# Reshaping a minibinder against a DUF3870 protein

A proline sat in a surface loop of the target, a DUF3870 domain-containing protein from Sporomusaceae. The starting design, a 92-residue minibinder, gathered side chains around this ring and laid its third helix against the charged target helices nearby. Every structure, contact and outcome described here came from computational prediction, and none was measured.

Target sequence: MFGPNTICIVGDAKSPQNDAVTHQYGRFSICFVVDKDSGNIITCSSTFAISLTNDFITTIFSNKSLTTDGEIIRVEVENRYFGASQKAIIVAFKDAQKKYNSIKKGIHVQVTE

Starting binder sequence: SREDLMEMMKRILRRHLEEAGMLEAFPNAKRVVEEAMNDDISDEEQIRDVQDQLEYQAPYLPGGPEYSRRYLRVVREAAREILREHRRRERQ

Predicted starting complex, target first:
Amino acid sequence: MFGPNTICIVGDAKSPQNDAVTHQYGRFSICFVVDKDSGNIITCSSTFAISLTNDFITTIFSNKSLTTDGEIIRVEVENRYFGASQKAIIVAFKDAQKKYNSIKKGIHVQVTE
Amino acid sequence: SREDLMEMMKRILRRHLEEAGMLEAFPNAKRVVEEAMNDDISDEEQIRDVQDQLEYQAPYLPGGPEYSRRYLRVVREAAREILREHRRRERQ
């Protein structure tokens, strides 16, 4: 199972926001299980309904660093995942990068909408 | 500085959107720039992150498929200029 030094960071790709309205459409998310201290990605799972798709993106993300491998990951997604949500995967990952940065600095990470 | 990068991105995005007649899309682009800040990544990666987020959002903007295609073109052009200007400033 996942040890005590791991955290789950949910990266979101959201549609453009209306400041007065709940953000309910165009959402895609990936949960990344990472080593809290290193940022190494142990595994992930997304809101894709299809198990095969989740297995594939896990292959791209596993054993990559949330901090140092951002460009490698982007290139692999662009070259290997040919589906309509390609950009959503990249955006969700970058959101998780930002959240991890905040966690390392002791800055509050918004967990509610 | 990272603040200088953020202000440069906002200025260039605003100008490209205005020239394309899409200035109503700038408040969202401004928010994307401001919310994307991550000082653990390089400035060039930061620029690309902003571009990725804006491109992801294009089909969700009001205006339909033709608007979305034009918006994508505008964002790509702005991102190229932002990258060129950033590299110029790094060389002094």
């Amino acid at each position: 199972m996942f040890g005590p030094n791991t955290i789950c960071i949910v990266g979101d790709a959201k549609s453009p926001q209306n400041d007065a309205v709940t953000h309910q459409y165009g959402r895609f998310s990936i949960c990344f299980v990472v080593d809290k201290d290193s940022g190494n990605i142990i595994t992930c799972s997304s809101t894709f309904a299809i198990s095969l798709t989740n297995d594939f993106i896990t292959t791209i993300f596993s054993n990559k660093s949330l901090t140092t491998d951002g460009e490698i990951i982007r290139v692999e997604v662009e070259n290997r995942y040919f589906g309509a949500s390609q950009k959503a995967i990249i955006v969700a990952f970058k959101d998780a990068q930002k959240k991890y940065n905040s966690i390392k600095k002791g800055i509050h990470v918004q967990v509610t909408e | 500085s990272r603040e200088d990068l953020m202000e440069m991105m906002k200025r260039i995005l605003r100008r490209h959107l205005e020239e394309a007649g899409m200035l109503e899309a700038f408040p969202n682009a401004k928010r994307v720039v401001e919310e994307a800040m991550n000082d653990d990544i390089s400035d060039e990666e930061q620029i690309r992150d902003v571009q990725d987020q804006l491109e992801y959002q294009a089909p969700y903007l009001p205006g339909g498929p033709e608007y979305s295609r034009r918006y994508l073109r505008v964002v790509r052009e702005a991102a190229r200029e932002i990258l060129r200007e950033h590299r110029r400033r790094e060389r002094q």

## The third helix and its partners

The first variant combined R31A, R48K and Q57S, and was far inferior to the start by the score. Binder Arg31 and Arg48 had formed salt bridges with target Asp19 and Glu71, respectively, while binder Gln57 lay against that loop proline, Pro16. Each replacement had less reach, but the variant could not be placed reliably on the target, leaving the cause open.

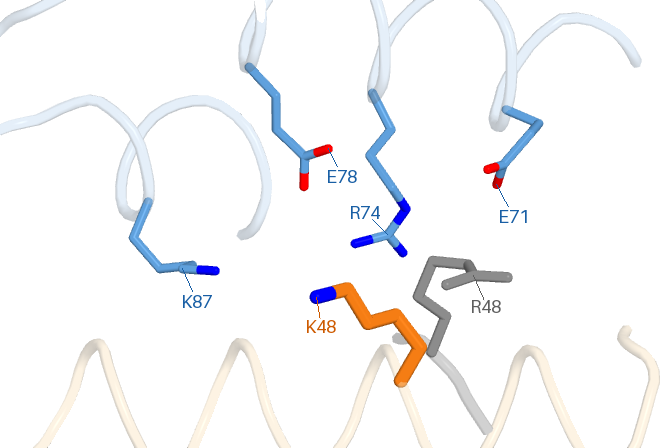
R48K is shown with target Glu71, Arg74, Glu78 and Lys87, the old side chain in gray, the new in orange and target residues in blue. Dashes in these pictures mark polar contacts in a single prediction; the text goes by what most predictions agree on, which may be fewer bonds.

With N38T, D52K and Q53I, the score was again far inferior to the start, and no dependable complex emerged. Binder Asn38 had rested on target Asn101, and binder Gln53 had grazed target Lys14 and Val91. Binder Asp52 had paired with target Lys87, so a lysine there may have turned attraction into repulsion.

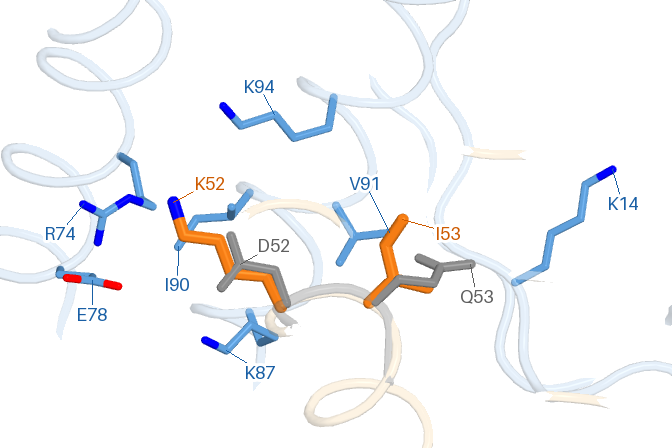
D52K and Q53I are laid onto the earlier design's pose near target Lys14, Lys87, Ile90 and Val91.

E45N, Q53Y and Y56W together proved inferior to the start by the score. Binder Glu45 had formed a salt bridge with target Lys94, and binder Tyr56 had nestled among target Ala13, Lys14, Lys87, Ala88 and Val91. Lost charge or crowding by larger rings could have been responsible, but the new placement was too uncertain to tell.

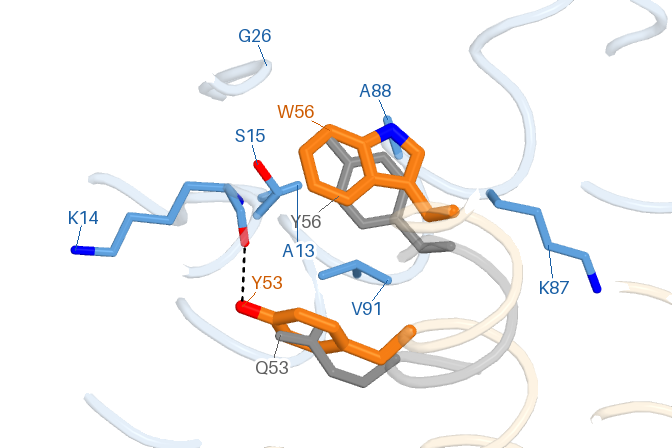
Y56W and Q53Y appear with target Ala13, Lys14, Ala88 and Val91.

## Around the target's proline loop

Q57E with L61F was level with the start by the score and was not kept. Binder Glu57 lay against target Pro16 as the similarly shaped glutamine had. Binder Leu61 had also touched the proline, whereas phenylalanine only brushed target Asn18. Binder Asn28 left the proline too, and binder Asp39 lost its salt bridge to target Lys105, at no evident net cost.

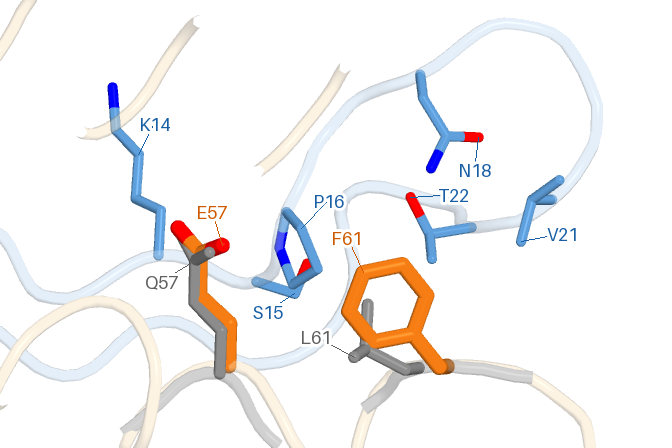
Q57E and L61F are drawn with target Pro16, Asn18 and Val21.

The score was likewise about unchanged for Q57D with L83R, so the start remained the best design so far. The shorter Asp57 still reached target Pro16, and binder position 83, in the fourth helix, made no lasting target contact either way. Binder Asp49 gained a salt bridge to target Arg74, while binder Asp39 and Asp40 lost contacts.

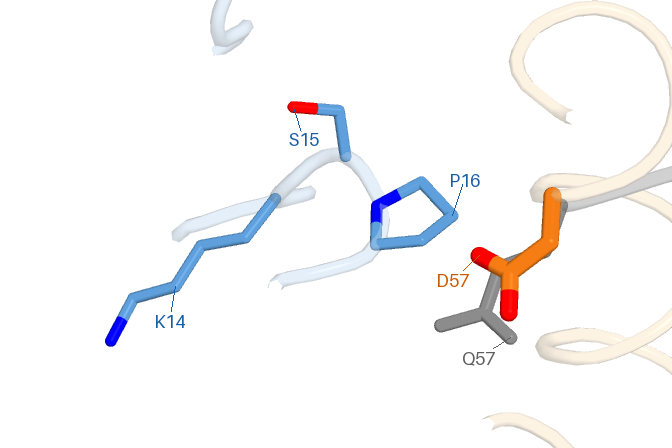
Q57D is shown beside target Lys14, Ser15 and Pro16.

A variant carrying R31H, A36V and P62K was far superior to the start by the score and became the best design so far. Binder Pro62, in a loop, had made no stable target contact. Lys62 lay along target Ala20, Val21, Thr22 and His23, hydrogen-bonded to the backbone of target Asp19 and Ala20, and paired its own backbone with that of Val21. Proline lacks a backbone NH and restricts the chain's shape, so replacing it plausibly let the two loops pair, although this change was never tested alone.

Meanwhile, binder His31 gave up the salt bridge to target Asp19, and binder Val36 only skimmed target Lys98, as alanine had. Binder Glu24, Met37 and Asp49 gained contacts with target Val21, Lys98 and Arg74, respectively.

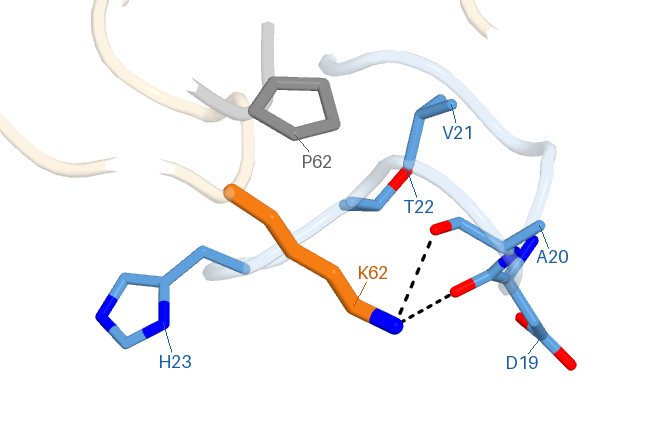
P62K appears with target Asp19, Ala20, Val21, Thr22 and His23.

Adding E24K, N28Y and D49E to this new design made it far inferior by the score. Binder Glu24 and Asn28 had rested on target Val21 and Pro16, while binder Asp49 bridged target Arg74 and Lys94. A bulky tyrosine or a longer acid might have spoiled those fits, but no trustworthy placement was available to check.

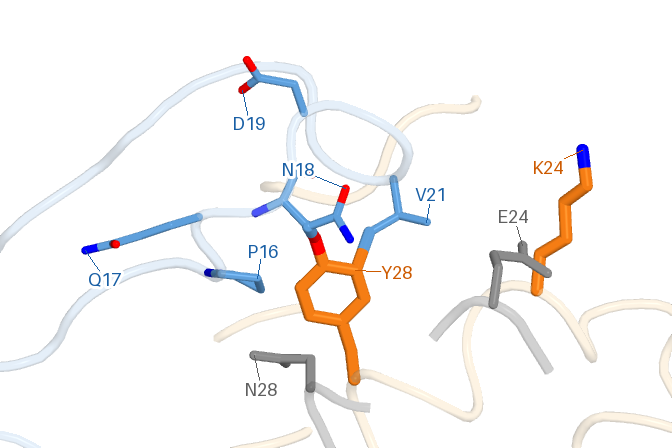
N28Y and E24K are drawn near target Pro16, Asp19 and Val21.

## The central patch and its charged flanks

Q53S with Y56F was superior to the best design so far by the score, and both changes were carried forward. Binder Phe56 kept tyrosine's packing against target Ala13, Lys14 and Ala88 without its hydrogen bond to the Ala13 backbone. This suggested that the ring mattered more than the hydroxyl beside these small nonpolar alanines. Binder Ser53, like glutamine, only grazed target Val91, and the two changes' effects could not be separated.

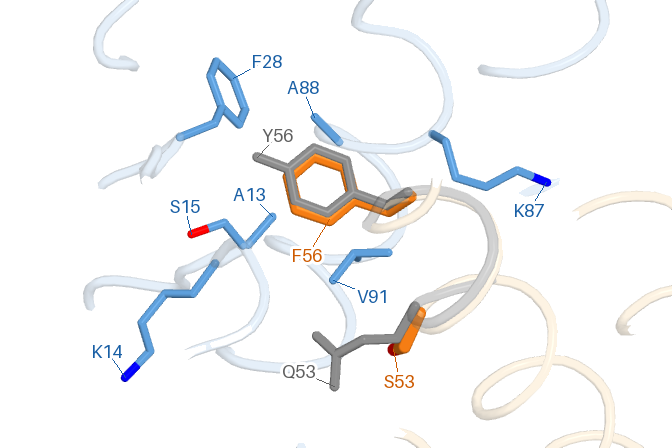
Y56F and Q53S are shown with target Ala13, Lys14, Ala88 and Val91.

Next came V36N and E77K, a pair far inferior by the score. Binder position 36 still only skimmed target Lys98, and position 77 had no persistent target contact before or after. Binder Lys62 lost its hydrogen bond to target Ala20, but the contacts did not clearly explain so large a drop. Asparagine, a poor helix former, may have unsettled the binder's second helix.

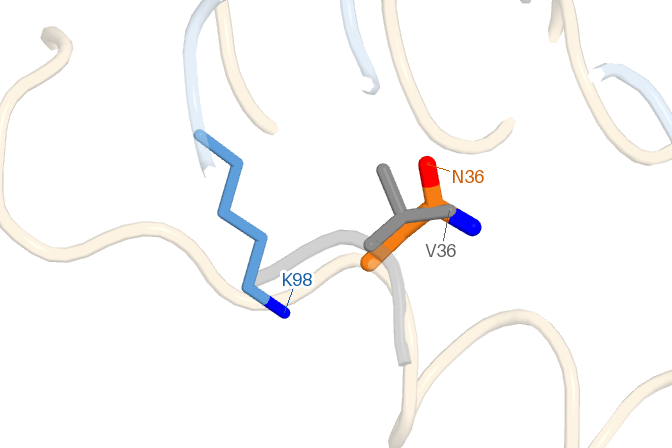
V36N appears beside target Lys98.

By the score, I41H, F56D and L61N were together far inferior to the best design so far. Binder Ile41 had brushed target Gln97, binder Phe56 had covered the alanine patch, and binder Leu61 had leaned on target Val21. The complex became uncertain, perhaps because polar groups replaced these hydrophobic ones; aspartate is especially costly to bury.

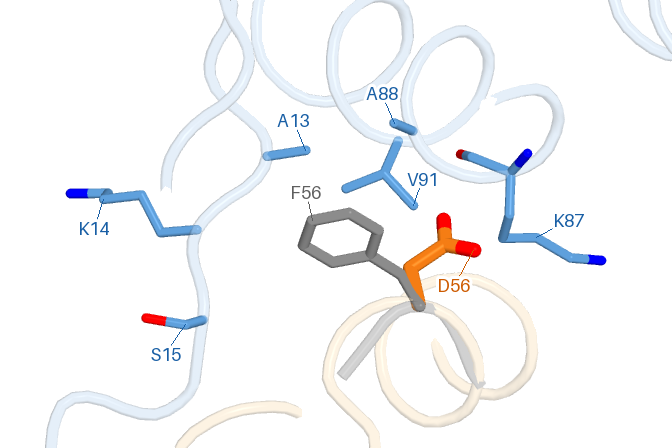
F56D is laid onto the earlier design's pose among target Ala13, Lys14, Ala88 and Val91.

The combination of E45R, R48M and E55P was also far inferior by the score, with no reliable placement. Binder Glu45 and Glu55 had formed salt bridges with target Lys94 and Lys87, and binder Arg48 had lain against target Arg74 despite their like charges. Any relief of that repulsion was probably outweighed by losing the acids or by putting proline inside a helix.

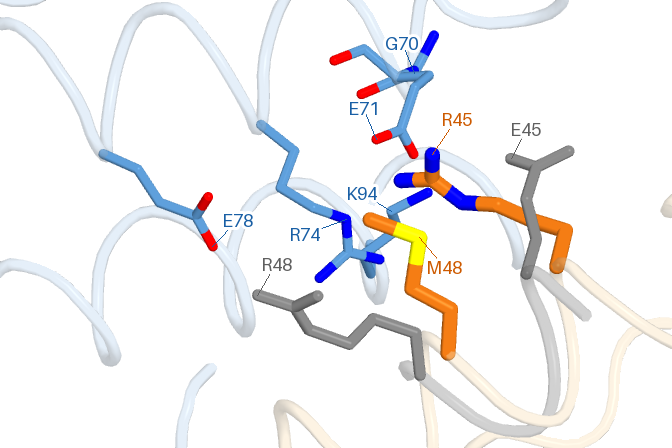
E45R and R48M are laid onto the earlier design's pose near target Glu71, Arg74 and Lys94.

D40E with L61G gave a far inferior score and left the binder's position unresolved. Binder Asp40 had touched target Asn101 and paired with target Lys105, an arrangement that a longer acid might not have preserved. Glycine at binder position 61 removed the side chain that met target Val21 and may have loosened the loop carrying Lys62.

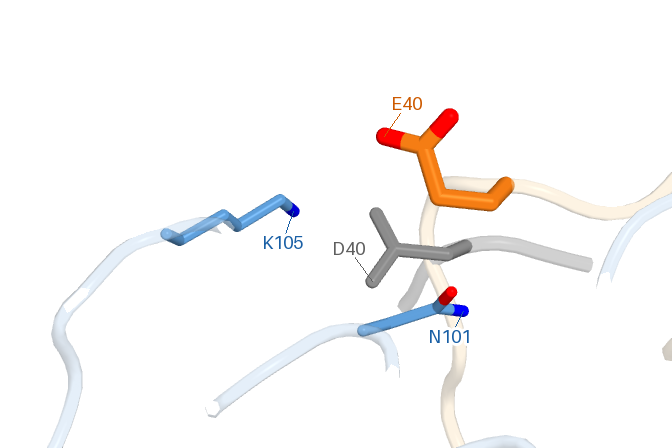
D40E is drawn with target Asn101 and Lys105.

## Across the site, from target Val21 to Lys98

The variant with E24R, A25G and I41V was superior by the score and became the best design so far. Binder Arg24 settled against target Val21, which glutamate had by then only grazed; arginine's long carbon stem can suit such a nonpolar neighbor. Binder Gly25 stayed at the fringe of Val21, and binder Val41 brushed target Lys94 as well as Gln97. The arginine contact was a plausible contributor, though no change was isolated.

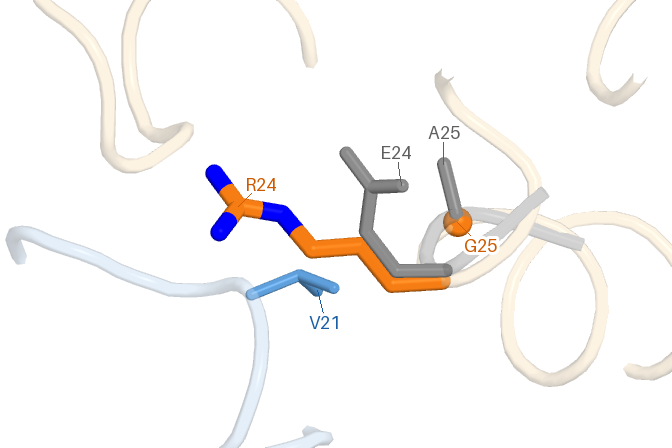
E24R and A25G are shown beside target Val21.

Introducing E34I and F56V left that design far inferior by the score. Binder Ile34 made a backbone hydrogen bond to target Lys98, which glutamate had only skimmed. Binder Val56 met target Lys87, Ala88 and Val91 but lost the ring's packing against target Ala13 and Lys14, and binder Arg24 slipped from target Val21. Short, branched valine may have filled the patch poorly.

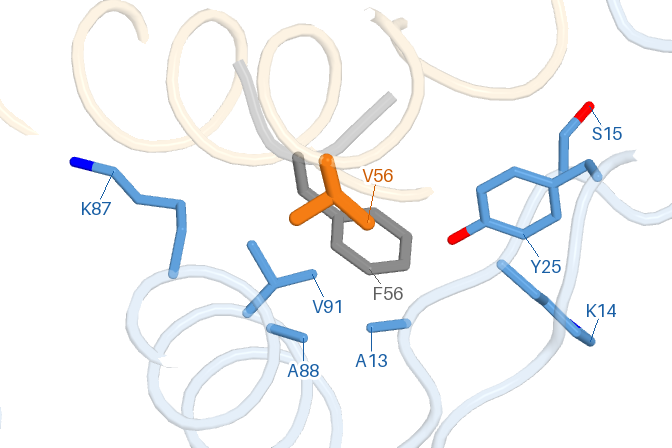
F56V appears among target Ala13, Lys14, Lys87, Ala88 and Val91.

M37R with L61H roughly matched the best design so far by the score and was not adopted. Binder position 37 kept its backbone hydrogen bond to target Lys98, and binder His61 touched target Pro16 as well as Val21. Gains and losses elsewhere may have balanced: binder Asn38 bonded to target Asn101, while binder Tyr60 lost its backbone pairing with target Gln24.

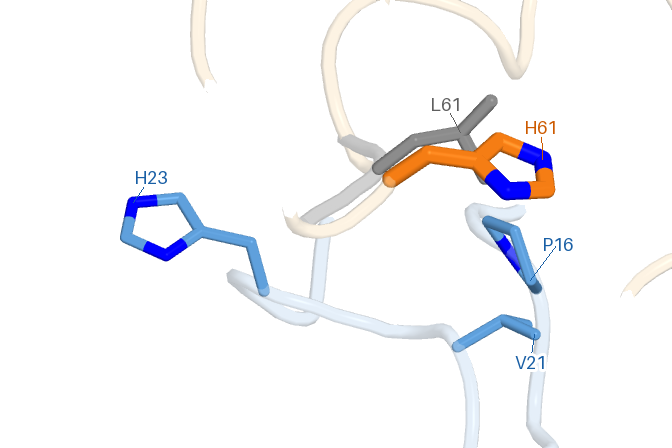
L61H is drawn with target Pro16, Val21 and His23.

For G25A with M37F, the score was comparable to that of the best design so far, which stayed in place. Binder Ala25 only grazed target Val21, as glycine had, though binder Arg24 lost its packing there. Binder Phe37 retained the hydrogen bond to target Lys98, as expected of a backbone contact that depended little on the side chain.

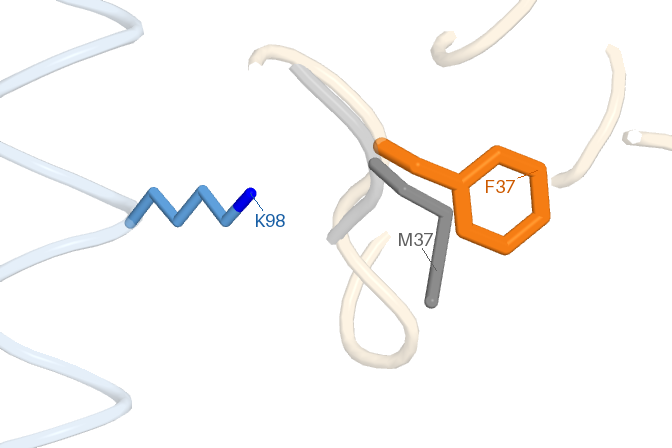
M37F is shown beside target Lys98.

## The interface as a whole

The overall best design carried E24R, A25G, R31H, A36V, I41V, Q53S, Y56F and P62K. It was far superior to the start by the score, and its interface was predicted with confidence.

Final binder sequence: SREDLMEMMKRILRRHLEEAGMLRGFPNAKHVVEEVMNDDVSDEEQIRDVQDSLEFQAPYLKGGPEYSRRYLRVVREAAREILREHRRRERQ

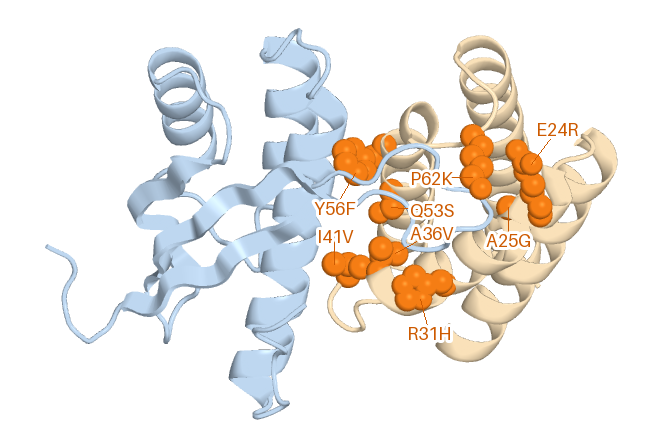
The whole final complex is shown with the target in pale blue, the binder in pale orange and side chains that differ from the start as orange spheres.

The predictions favored a phenylalanine-sized ring at binder position 56, against target Ala13, Lys14 and Ala88, alongside acids at binder positions 45, 49, 52 and 55 facing target Arg74, Lys87 and Lys94. Along the target loop, they favored backbone pairing by binder Tyr60 and Lys62, with binder Arg24 and Leu61 against target Val21. Binder positions 37 and 57 accepted several side chains, and position 61 tolerated phenylalanine or histidine.

The cautions were inferred from combined changes. The predictions disfavored variants that removed or reversed the third helix's acidic charges, put proline in that helix, or lengthened binder Asp40 or Asp49. They also went against variants with valine, aspartate or tryptophan at binder position 56, asparagine at 36, or glycine or asparagine at 61.